# Designing a minibinder against a bacterial DUF433 protein

Our target is a bacterial protein containing a DUF433 domain. The site combines helical surface with neighbouring loops, and it offers aromatic, aliphatic and charged side chains.

Target sequence: MKGARTMQAVASWISKKADRCGGDACIRDTRIPVWVLVGYRRLGTTDHEILRAYPTLLAGDLEAAWDYLAKNPEEIATAIRENQEGADGFVE

We begin with a 75-residue helical minibinder that meets this site mainly through its third helix.

Starting design: PMSKEEAKKEFEKISEYAREFLERPDLTIEELEKEVEEWRKKLKEVGGEPILAFRIIHFIYLINNQIKKKKAENQ

In silico complex, binder last:
Amino acid sequence: MKGARTMQAVASWISKKADRCGGDACIRDTRIPVWVLVGYRRLGTTDHEILRAYPTLLAGDLEAAWDYLAKNPEEIATAIRENQEGADGFVE
Amino acid sequence: PMSKEEAKKEFEKISEYAREFLERPDLTIEELEKEVEEWRKKLKEVGGEPILAFRIIHFIYLINNQIKKKKAENQ
């Protein structure tokens, strides 16, 4: 039952609305895309550090983001790469 | 290199500024584009601290979304 409710919760917590995050997968009604949260995780930022940095986030939001990543890894990787490459020279 | 404490303080400053900036009504496309360019310069200056760099990348992303929205409204 937990898996089914987790799947249902992820679907209701992630939206792709053009007027919110340009069509990227986004947490609830926030302006925080999943790819941003995954980016921080890749940099070694802990869940607790992310929640402190973004006070509008709930712990369940991160669970939803990680579940979305697990199901859409290519979409998220592409979003991270495109946004970093669009800022060429910013990585270093 | 910046210490972790300094990086966290700077992260908070950027986050506060970003929230206040994006909440301003009546921002023009020109003002938004100017802000993007200013933050691209800042990104180069902090490029050795990945958490700050990514914070700035996120801010630039949000500004660019507003620019796209305003351009679509002018069509």
């Amino acid at each position: 039952m937990k898996g089914a409710r987790t799947m249902q919760a992820v679907a209701s917590w992630i939206s792709k609305k053009a007027d919110r995050c340009g069509g990227d997968a986004c947490i609830r009604d926030t302006r925080i895309p999943v790819w941003v949260l995954v980016g921080y995780r890749r940099l070694g930022t802990t869940d607790h550090e992310i929640l402190r940095a973004y006070p509008t986030l709930l712990a369940g939001d991160l669970e939803a983001a990680w579940d979305y990543l697990a199901k859409n890894p290519e979409e998220i990787a592409t979003a991270i790469r495109e946004n970093q490459e669009g800022a060429d020279g910013f990585v270093e | 290199p910046m210490s972790k404490e300094e990086a966290k303080k700077e992260f908070e400053k950027i986050s506060e500024y970003a929230r206040e900036f994006l909440e301003r009504p009546d921002l023009t496309i020109e003002e938004l584009e100017k802000e993007v360019e200013e933050w691209r310069k800042k990104l180069k200056e902090v490029g050795g601290e990945p958490i700050l760099a990514f914070r700035i990348i996120h801010f630039i992303y949000l500004i660019n979304n507003q620019i796209k929205k305003k351009k679509a409204e002018n069509q």

All the structures and binding effects we discuss are computed predictions, not measurements. Each step mutates the best design so far and is compared with it.

## 1. H58I/N65L

Our opening pair, H58I/N65L, ranks worse. In helix 3, the binder's H58 hydrogen-bonds to the target's Y54 and R31 backbone. Isoleucine cannot do this, and instead rests against target V36 and Y40, while the binder's R55 loses its backbone bond to Y40. Leucine at 65 settles against target C21, apparently without compensating.

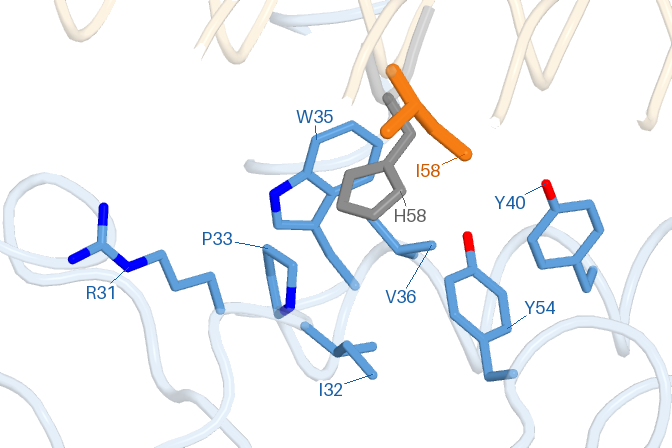
H58I near target R31, V36, Y40 and Y54, with the old side chain gray, the new one orange and target residues blue. Dashes in these pictures mark polar contacts in a single prediction; the discussion ignores those that don't recur across predictions.

## 2. Y61R

Y61R is predicted to diminish binding sharply. The binder's tyrosine, also in helix 3, lies against target C21, D24, P33, W35 and N83, hydrogen-bonding to D24 and the C21 backbone. Arginine might seem a good partner for aspartate, yet no reliable binding arrangement emerges, suggesting that the ring matters.

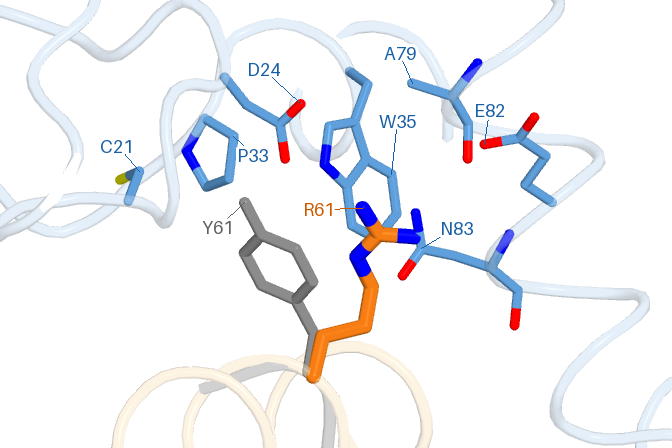
Y61R laid onto the earlier design's pose, near target C21, D24, P33 and W35.

## 3. K44F

With K44F, the modelled interaction gets weaker. The binder's lysine in helix 2 leans on target F90, whereas phenylalanine finds no lasting partner. A flexible chain may reach where a rigid ring cannot.

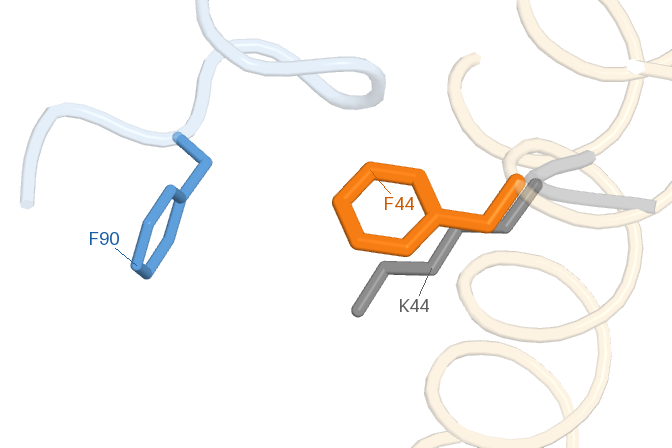
K44F beside target F90.

## 4. Y61V/L62Y

Y61V/L62Y underperforms badly in silico. Valine removes the binder's ring and its hydrogen bonds at 61, while tyrosine adds bulk where L62 only grazed target R31. The complex becomes uncertain, and we cannot divide the blame.

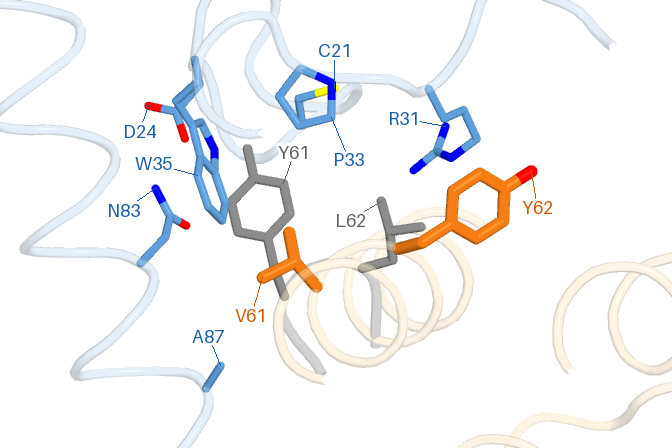
Y61V/L62Y with target C21, D24, R31, P33 and W35.

## 5. R55V

R55V ranks worse. The binder's arginine has a backbone hydrogen bond to target Y40, and with valine the binder's placement becomes doubtful. Valine is less comfortable in helices, which may contribute, but the contacts do not settle the cause.

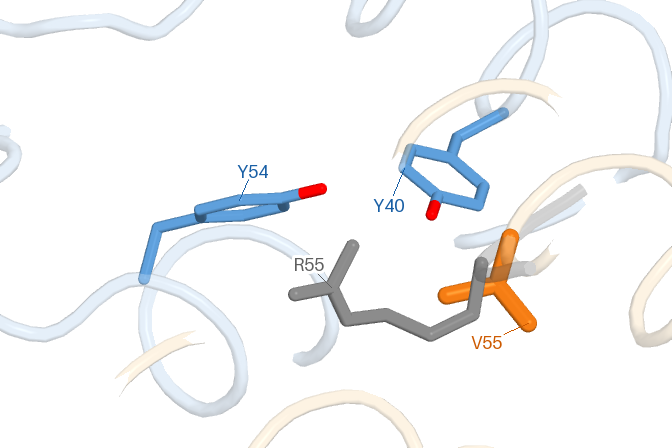
R55V near target Y40 and Y54.

## 6. K44E/H58N

The K44E/H58N variant is predicted to bind much more weakly. It reverses the charge of the binder residue touching target F90 and replaces the histidine lying against target P33, V36 and Y54. No dependable complex results. Asparagine can hydrogen-bond but may fill the space poorly, although the glutamate could also be responsible.

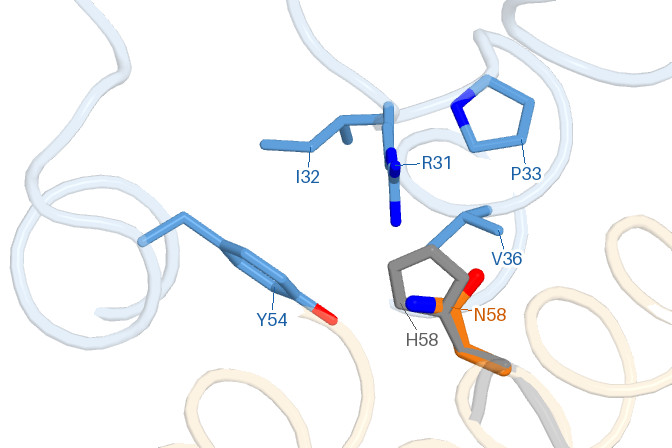
H58N laid onto the earlier design's pose, near target R31, P33, V36 and Y54.

## 7. Y61K/L62W

For Y61K/L62W, the modelled interaction gets far weaker. Lysine replaces the binder's ring beside target P33 and W35, tryptophan enlarges its neighbour near target R31, and the docking becomes unreliable. As with arginine, a positive charge near target D24 seems a poor substitute for the ring.

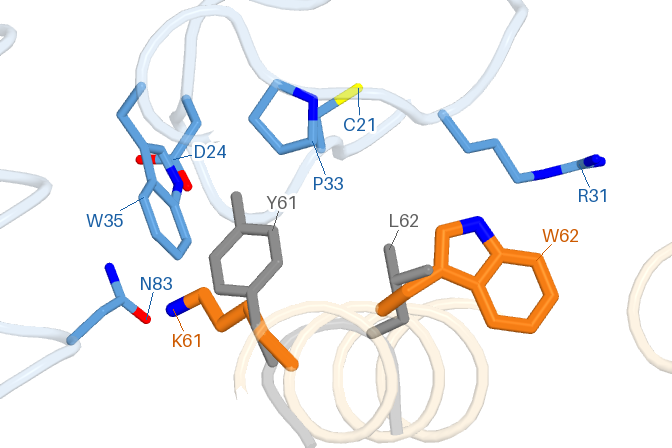
Y61K/L62W with target D24, R31, P33 and W35.

## 8. K8E/I51W

K8E/I51W outperforms the starting design in silico. In the binder's first helix, K8 had no stable partner, while glutamate just reaches the oppositely charged target R52. In helix 3, tryptophan takes over isoleucine's contact with target Y40, offering a broader surface. Either could help, and we carry both forward.

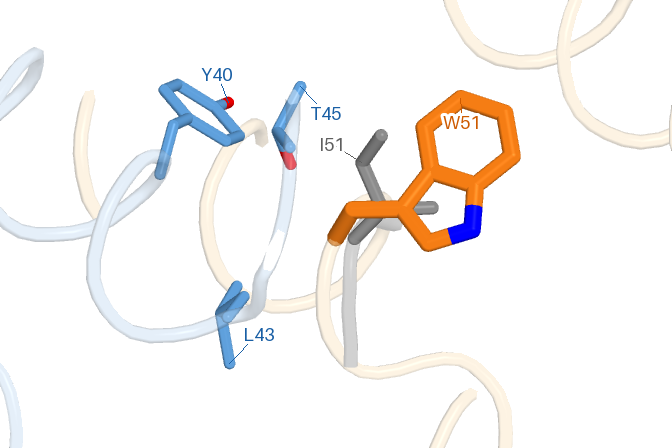
I51W near target Y40, L43 and T45.

## 9. F11I/H58I

Next, F11I/H58I is predicted to diminish binding. The binder's F11, in helix 1, sits against target Y40, A53 and Y54, and the smaller isoleucine loses that hold. I58 again gives up histidine's hydrogen bonds, and the binder's W51 and R55 both lose contacts with target Y40. The disturbance appears to spread beyond the mutated positions.

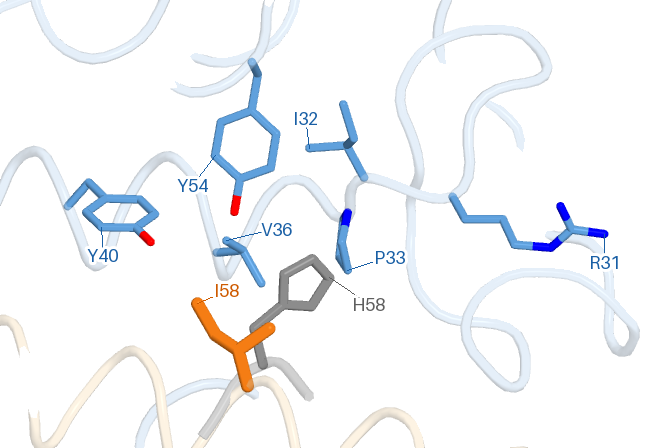
H58I with target R31, I32, P33, V36, Y40 and Y54.

## 10. H58D/Y61I

H58D/Y61I ranks far worse. The mutations remove the binder rings that flank target P33 and hydrogen-bond to the target's loops, leaving no trustworthy arrangement. Burying aspartate near target V36 is probably costly, and isoleucine cannot reach target D24 with a polar group.

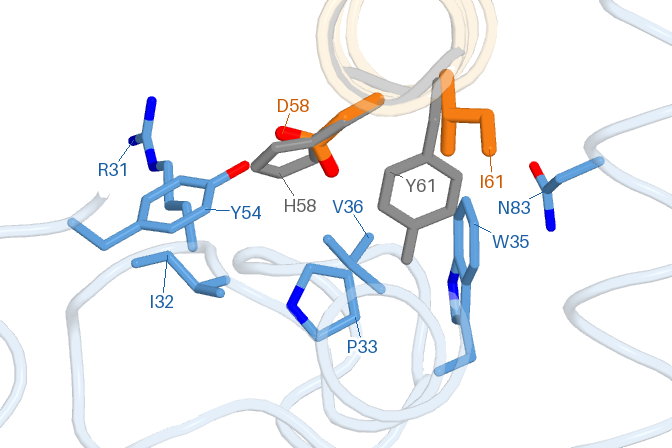
H58D/Y61I laid onto the earlier design's pose, near target R31, P33, W35, V36 and Y54.

## 11. R55E

R55E underperforms by a wide margin in silico. Yet the binder keeps its backbone bond to target Y40 and gains a hydrogen bond to target Y54, so the contacts do not explain the result. Valine and glutamate both remove a long, positive side chain, which may be what this position needs.

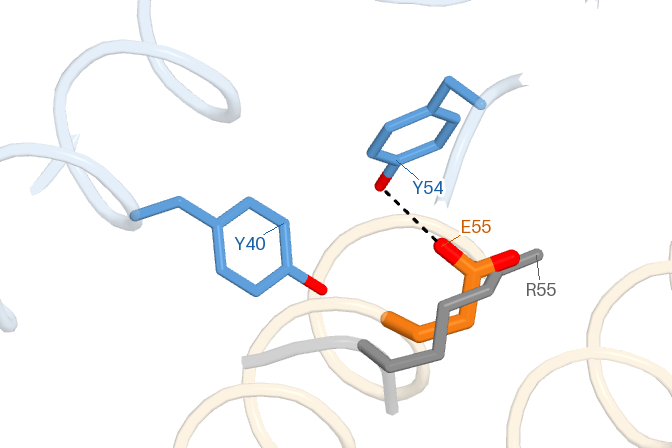
R55E beside target Y40 and Y54.

## 12. P50E

P50E leaves predicted binding essentially unchanged. Early in helix 3, glutamate makes fuller contact with target L43 than proline did. The binder's W51 gains a hydrogen bond to target T45, but its H58 loses contact with target P33, and these shifts may cancel. We keep proline.

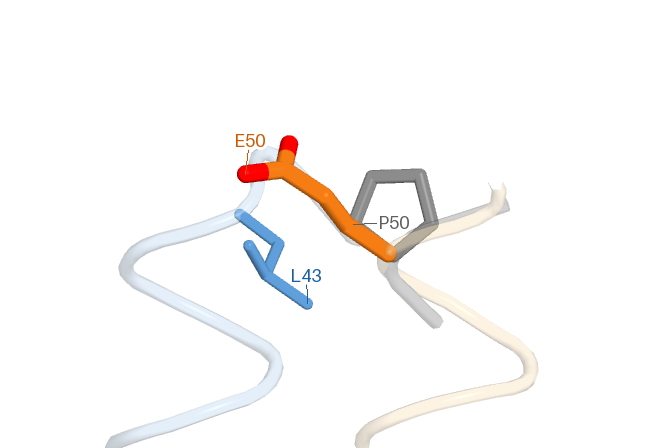
P50E next to target L43.

## 13. W51L

W51L ranks about the same. The binder's tryptophan rests on target Y40, while leucine merely brushes Y40 and target A53. A large ring therefore seems dispensable here, hinting that K8E contributed in step 8. Tryptophan stays.

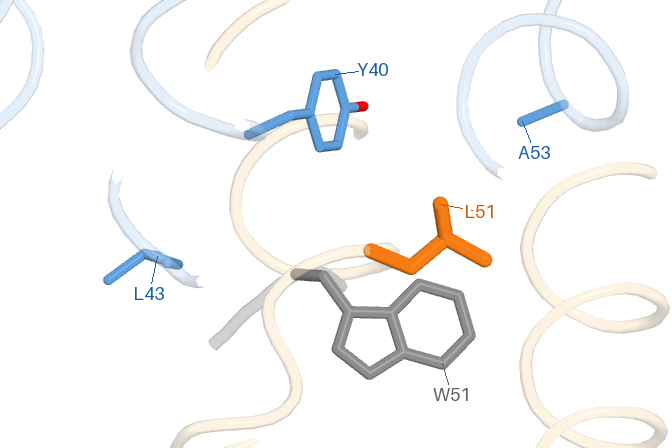
W51L near target Y40, L43 and A53.

## 14. E8I/P50I

With E8I/P50I, the design is predicted to bind more weakly. The binder's new isoleucines sit more closely against target R52 and L43, respectively, but the negative charge near R52 is gone. That loss may outweigh the packing, although we cannot exclude a cost at position 50.

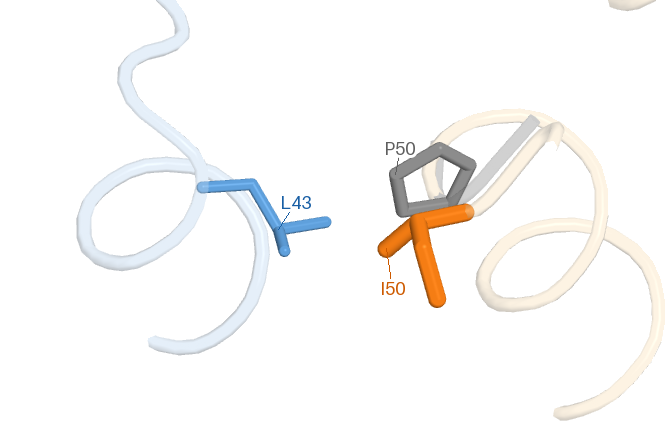
P50I next to target L43.

## 15. Y61W

Y61W is predicted to boost binding. The binder's tryptophan keeps tyrosine's packing against target C21, D24, P33 and W35, along with a hydrogen bond to D24. It gives up target N83 and the C21 backbone bond but reaches target C26 and R31. The larger ring probably fills this loop-lined pocket better, and it joins the best design so far.

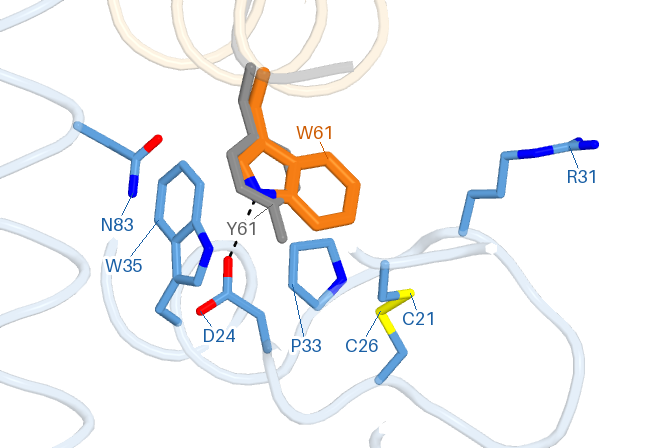
Y61W among target C21, D24, C26, R31, P33 and W35.

## 16. W51F/L62I

W51F/L62I outperforms the best design so far in silico. The binder's F51 still lies against target Y40 and adds a backbone hydrogen bond to it, while I62 preserves leucine's contact with target R31. Elsewhere, binder H58 picks up target I32 and binder K69 meets target D19, though binder I60 leaves target A87. The helix may be seated slightly differently, but neither mutation can take sole credit. We keep both.

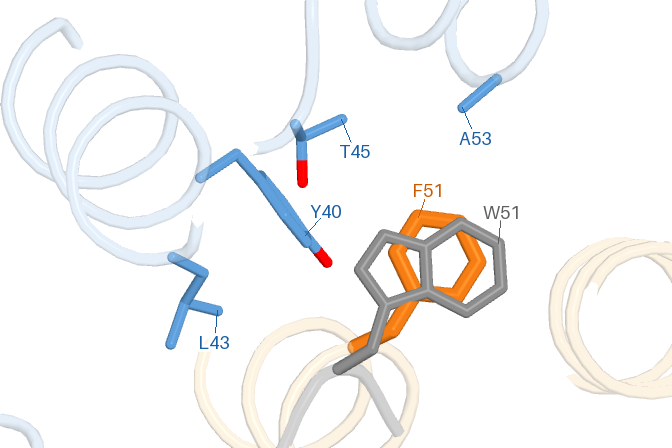
W51F near target Y40, L43, T45 and A53.

## The resulting design

The best design overall carries K8E/I51F/Y61W/L62I and ranks far better than the start.

Final design: PMSKEEAEKEFEKISEYAREFLERPDLTIEELEKEVEEWRKKLKEVGGEPFLAFRIIHFIWIINNQIKKKKAENQ

Its predicted interface is confident, with salt bridges from binder E8 to target R52 and from binder K4 to target E49.

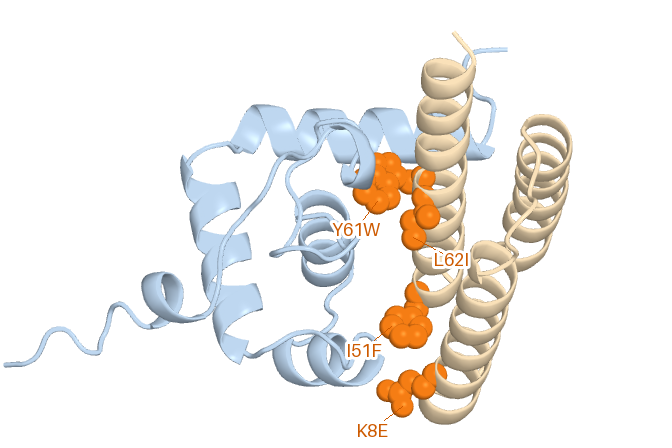
The whole final complex, with the target pale blue, the binder pale orange and side chains that differ from the start as orange spheres.

## What this target wants

The predictions favor a helix presenting rings to the target's W35, V36, Y40 and adjoining loops. The clearest preference is at binder position 61, for a large aromatic that can donate a hydrogen bond to target D24, with tryptophan ahead of tyrosine. Histidine at binder 58 combines packing with bonds to target R31 and Y54; every variant replacing it ranks worse, though each carries another mutation. Binder F54, never mutated, and F11 supply further aromatic packing around target Y40.

Around this core, the modelled preferences on the binder are arginine at 55, lysine at 44 and probably glutamate at 8, facing target R52. Position 51 accepts several hydrophobic side chains, with phenylalanine there and isoleucine at 62 favored as a pair, and position 50 tolerates glutamate.

The predictions argue against charged or small aliphatic residues at binder 61, valine or glutamate at 55, and phenylalanine at 44. Large rings at 62 remain suspect, but appear only alongside loss of the ring at 61.